Interviewer: The target is bacterial thioredoxin: MSANVTDVTDATFDTQVLKSDVPVLVDFWAEWCGPCKALAPHVHAVADEHAGKLKVVKLDIQTNQRSAMGNRVSSIPTLIVFKGGREVARQTGAAGGLQAIRRLVSSHV

The starting nanobody, numbered sequentially along its chain, is: QVQLVETGGGLVQPGGSLRLSCTASGFTSGILFMTWYRQAPGKQRELVAVIMVGDDSTNYTDSVRGRFTISRDNTKNMVYLQMNSLKPEDTAVYYCNVDSDKSWGQGTQVTVSS

Designer: Every structure and binding effect discussed here is predicted, and none is measured.

Interviewer: In the binder's CDR2, V50 rests against target W32 and D55 against target S75. Do V50I and D55N leave predicted affinity intact?

Designer: No, it drops, and no reliable binding pose emerges. Isoleucine may crowd the tryptophan, but the lost charge at 55 could also matter.

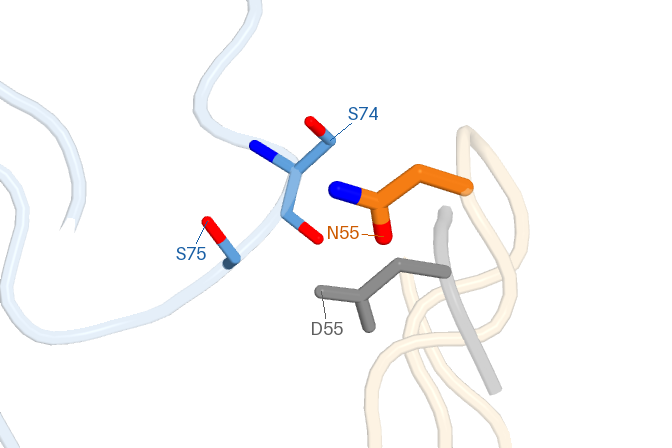
D55N near target S74 and S75, with the old side chain gray, the new one orange and the target's residues blue. Only one of the repeated predictions is pictured each time, with dashes for its possible hydrogen bonds; the text counts only contacts that most of the models share.

Interviewer: In CDR3, V98 grazes target Q65, while S100 hydrogen-bonds to Q65 and the Q62 backbone. What do V98H and S100Y do to predicted affinity?

Designer: They reduce it, leaving the pose uncertain. Tyrosine probably cannot place its hydroxyl where serine does, though the histidine may share the blame.

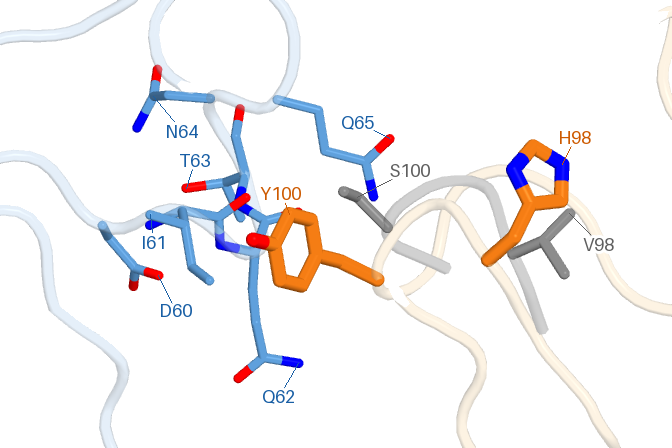
S100Y and V98H laid onto the earlier pose, beside target D60 through Q65.

Interviewer: CDR1's G30 brushes target M69, and D55 lies against target S75. How would G30L with D55S change engagement?

Designer: Predicted engagement weakens, with no dependable pose. Replacing glycine may restrict the loop, but I can't separate the two changes.

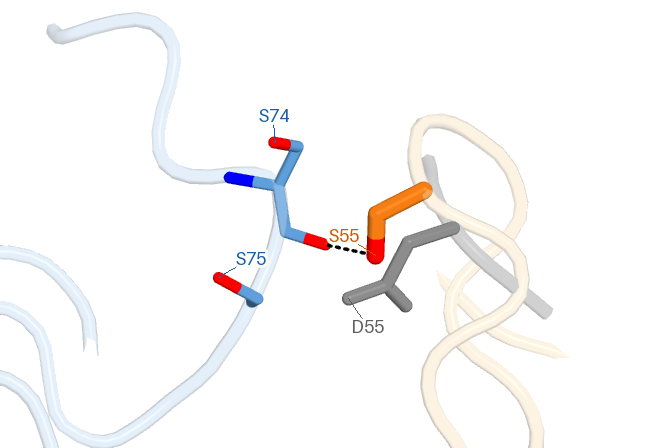
D55S beside target S74 and S75.

Interviewer: Binder L32 touches target I61 and S74, and binder M52 touches target W32, I61 and S75. Would L32F with M52Y mature affinity?

Designer: No, predicted affinity erodes sharply, and no convincing pose remains. Two rigid rings may be too bulky for these neighboring sites.

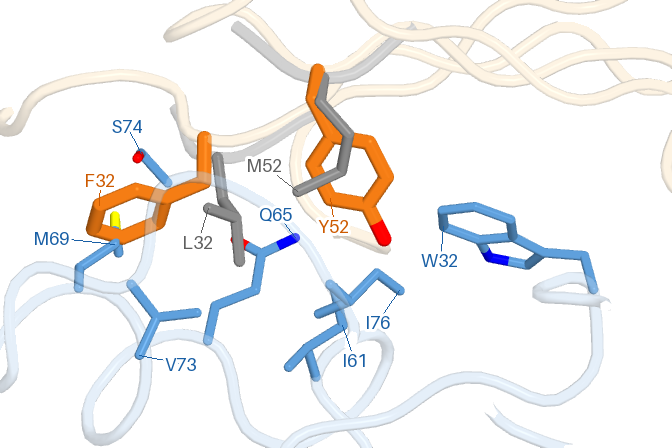
M52Y and L32F laid onto the earlier pose, among target residues including W32, I61 and S74.

Interviewer: In CDR2, G54 skims target S74 and N59 leans on target W32. Is affinity preserved with G54H and N59F?

Designer: It is predicted to increase, so this becomes the working design. H54 sits against target S74, and F59 covers target W32 and C33, although M52 loses target S75. An aromatic ring plausibly suits that hydrophobic patch better than an amide, but either change could drive the gain.

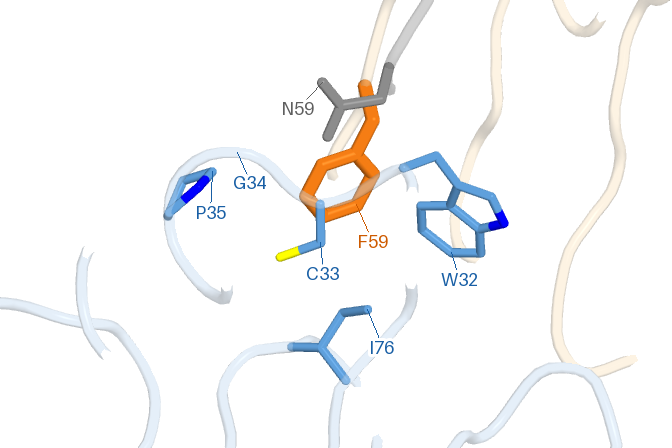
N59F beside target W32, C33, G34, P35 and I76.

Interviewer: Binder L32 now contacts target I61, Q65 and M69. What does L32D do to affinity?

Designer: The prediction stays about level, and the working design keeps leucine. The variant docks differently, with D32 forming a salt bridge to target R66. That seems to be an alternative arrangement, so it doesn't show that a charge suits the leucine's site.

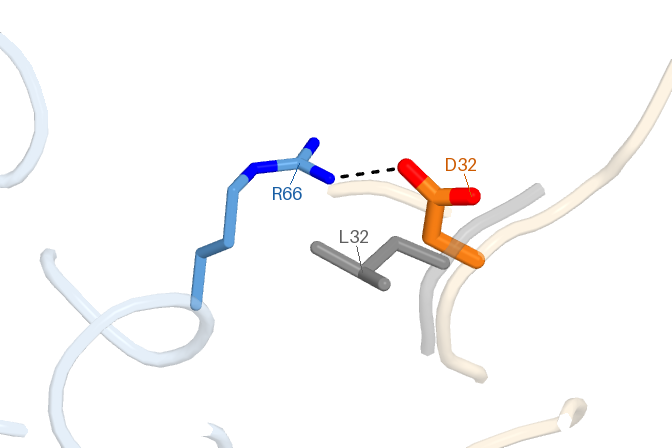
L32D near target R66, with the old binder laid onto the new pose.

Interviewer: Binder M52 lies on target W32 and I61, and binder F59 on target W32 and C33. How would M52F and F59N affect engagement?

Designer: Modelled engagement weakens greatly, with no trustworthy pose. The starting design docks with N59, so I suspect the ring at 52, though losing F59 probably costs something too.

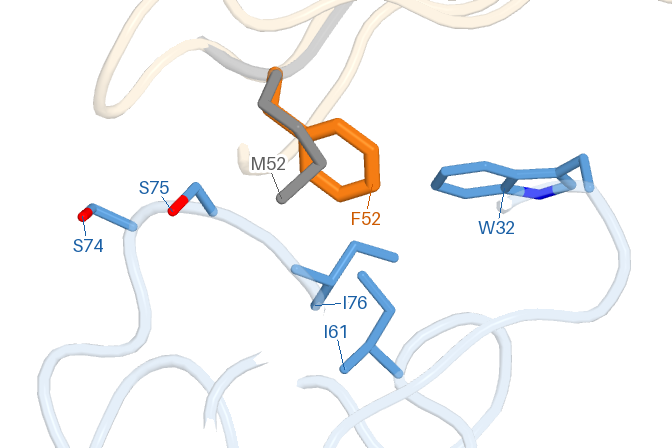
M52F laid onto the earlier pose, near target W32, I61, S74, S75 and I76.

Interviewer: In CDR1, binder F33 rests on target Q62. Would F33R count as affinity-maturing?

Designer: No, predicted affinity falls steeply, and the pose is unresolved. This change stands alone, which suggests that a flexible, charged chain is a poor substitute for the flat ring.

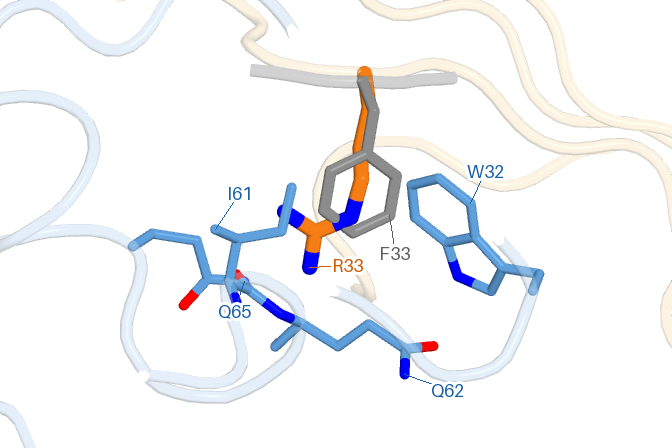
F33R laid onto the earlier pose, facing target W32, I61, Q62 and Q65.

Interviewer: M52 touches target W32 and I61, and H54 touches target S74. Does affinity hold with M52L and H54F?

Designer: No, a large drop is predicted, without a credible pose. Branched leucine may not fit where methionine does, and phenylalanine lacks histidine's polar nitrogens. Either could be responsible.

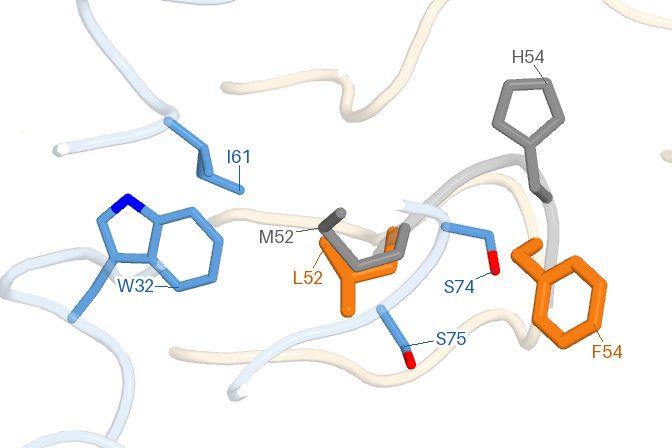
M52L and H54F near target W32, I61, S74 and S75.

Interviewer: Take F59, the ring against target W32 and C33. What does F59L alone do?

Designer: It greatly reduces predicted affinity, and no firm pose is found. Hydrophobicity alone seems insufficient, so the ring's shape probably matters. The contacts don't explain why the starting design docks with asparagine there.

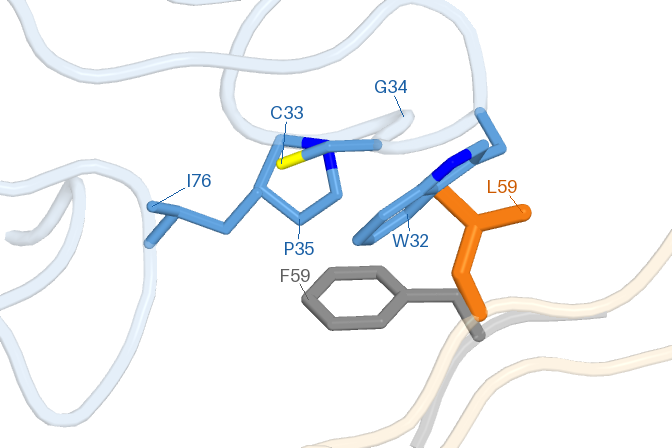
F59L laid onto the earlier pose, beside target W32, C33, G34, P35 and I76.

Interviewer: Binder L32 meets target I61, Q65 and M69, while F59 meets target W32 and C33. How would L32R with F59Y alter engagement?

Designer: It is expected to weaken severely, with the pose in doubt. Arginine may clash with a largely nonpolar site or be repelled by target R66. Tyrosine's hydroxyl could also be unwelcome, and this pair doesn't distinguish them.

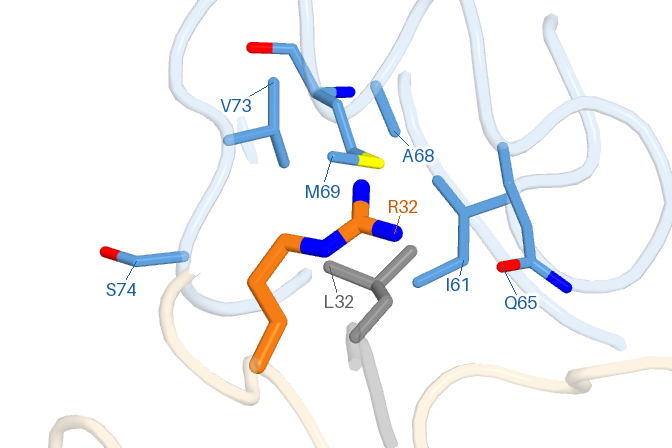
L32R among target I61, Q65, A68, M69, V73 and S74.

Interviewer: Binder F33 contacts target Q62, and the backbone of CDR3's D99 hydrogen-bonds to target Q65. Would F33Y and D99N mature affinity?

Designer: Yes, predicted affinity improves, and both enter the working design. Y33 reaches target W32 and I61 as well as Q62. N99 keeps the backbone bond and also nestles against Q65. A ring with a polar tip and a neutral amide may suit this glutamine-lined edge, though neither earns separate credit.

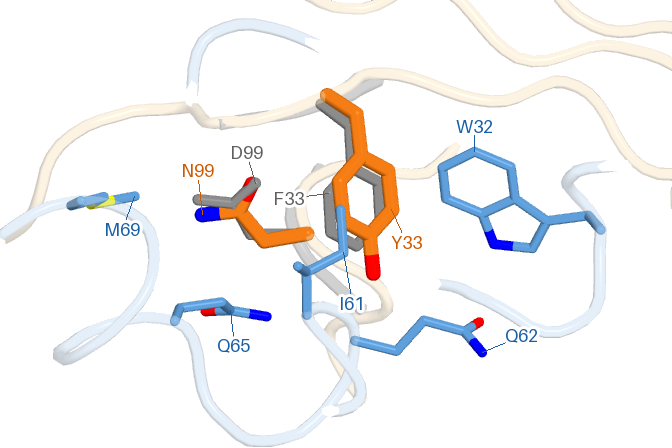
F33Y and D99N near target W32, I61, Q62, Q65 and M69.

Interviewer: Binder V50 still sits against target W32. Does V50P leave affinity intact?

Designer: No, predicted affinity drops. Proline still touches the tryptophan, so a missing contact isn't the explanation. It may strain the binder's strand, since it restricts the backbone and cannot donate a hydrogen bond.

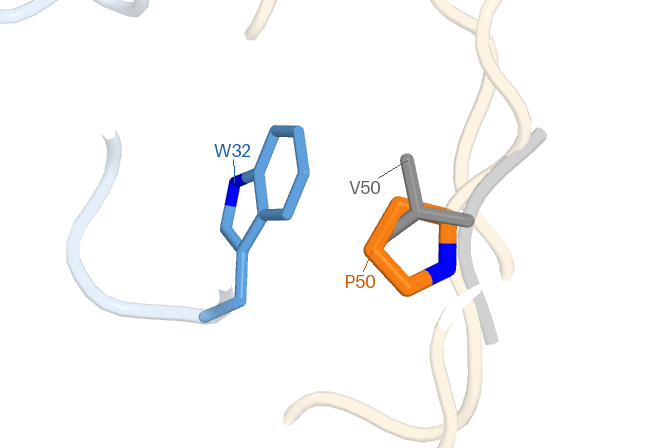
V50P against target W32.

Interviewer: Binder D55 now hydrogen-bonds to target S75. What does D55W do to affinity?

Designer: It raises predicted affinity and joins the working design. Yet W55 makes no consistent contact with the target. Instead, binder L32 picks up target Q65 and A68, and M52 picks up target S74, while Y33 loses target I61. The effect may be indirect, through how CDR2 settles. Charge removal alone is a doubtful explanation, since the variants containing D55N and D55S lose ground, albeit alongside other changes.

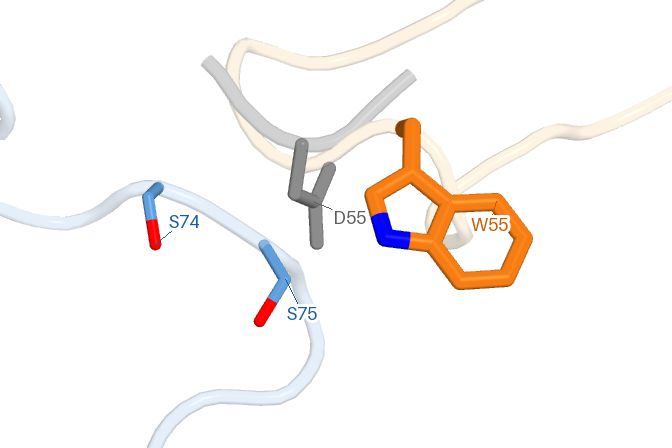
D55W near target S74 and S75.

Interviewer: G30 lightly touches target M69, and Y33 rests on target W32 and Q62. How would G30N and Y33K change engagement?

Designer: Predicted engagement weakens drastically, with no reliable pose. Lysine echoes arginine at 33, replacing a ring with a positive chain, although losing the glycine may contribute.

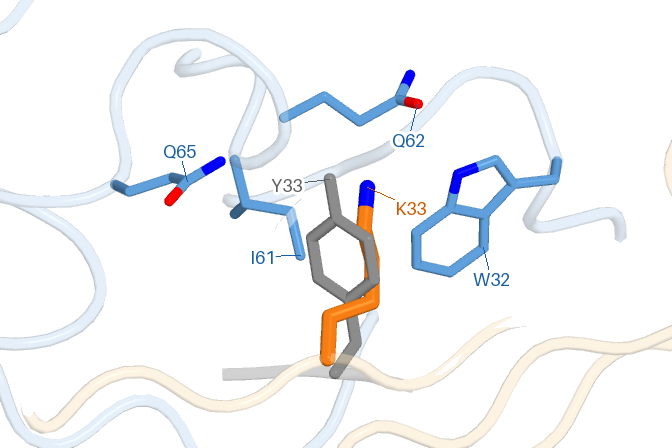
Y33K laid onto the earlier pose, facing target W32, I61, Q62 and Q65.

Interviewer: M52 now spans target W32, I61, S74, S75 and I76, and N99 touches and hydrogen-bonds to target Q65. Would M52W with N99Q be affinity-maturing?

Designer: No, computed affinity erodes heavily, and no clear pose survives. Tryptophan is probably too large for such an enclosed position, though the longer amide at 99 could also interfere.

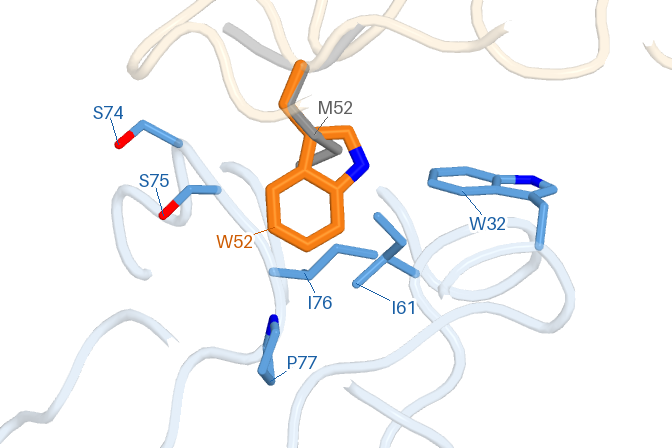
M52W laid onto the earlier pose, among target W32, I61 and S74 through P77.

Interviewer: Which design comes out best overall?

Designer: The one carrying F33Y, G54H, D55W, N59F and D99N. Its predicted binding is far better than the start's, and its modelled interface is confident. The sequence is: QVQLVETGGGLVQPGGSLRLSCTASGFTSGILYMTWYRQAPGKQRELVAVIMVHWDSTFYTDSVRGRFTISRDNTKNMVYLQMNSLKPEDTAVYYCNVNSDKSWGQGTQVTVSS

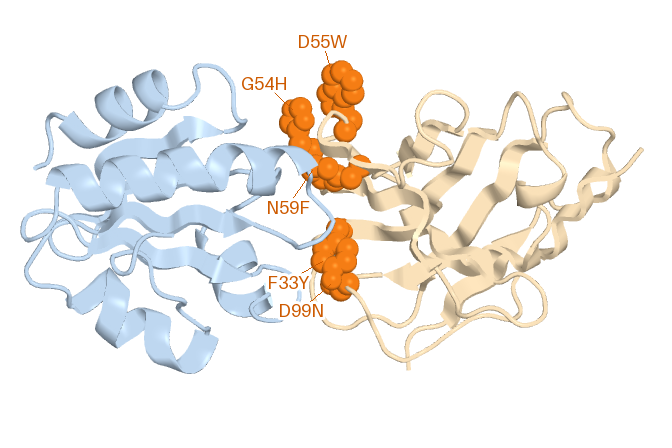
The final complex, with the target pale blue, the binder pale orange and side chains that differ from the start as orange spheres.

Interviewer: What does this target want from a binder?

Designer: The predictions favor surrounding target W32 with binder Y33, framework L47, V50, M52 and F59. Phenylalanine is preferred at 59, where it also reaches target C33, P35 and I76. Slender, flexible methionine seems to suit 52, between target W32, I61 and the S74 to I76 loop. Every variant replacing it fares much worse, though each carries a second change.

Along that target loop, binder V53 and H54 form backbone hydrogen bonds with S74, and binder S57 bonds to the I76 backbone. Tryptophan is favored at binder 55 despite lacking steady contact. Binder L32 supplies a nonpolar side chain against target I61, Q65, A68 and M69, while an aromatic at 33 meets target Q62 and asparagine at 99 meets target Q65.

The predictions argue against arginine at 33, proline at 50 and leucine at 59. With less certainty, because the changes come in pairs, they also discourage lysine at 33, arginine or phenylalanine at 32, rings or leucine at 52, and replacing G30.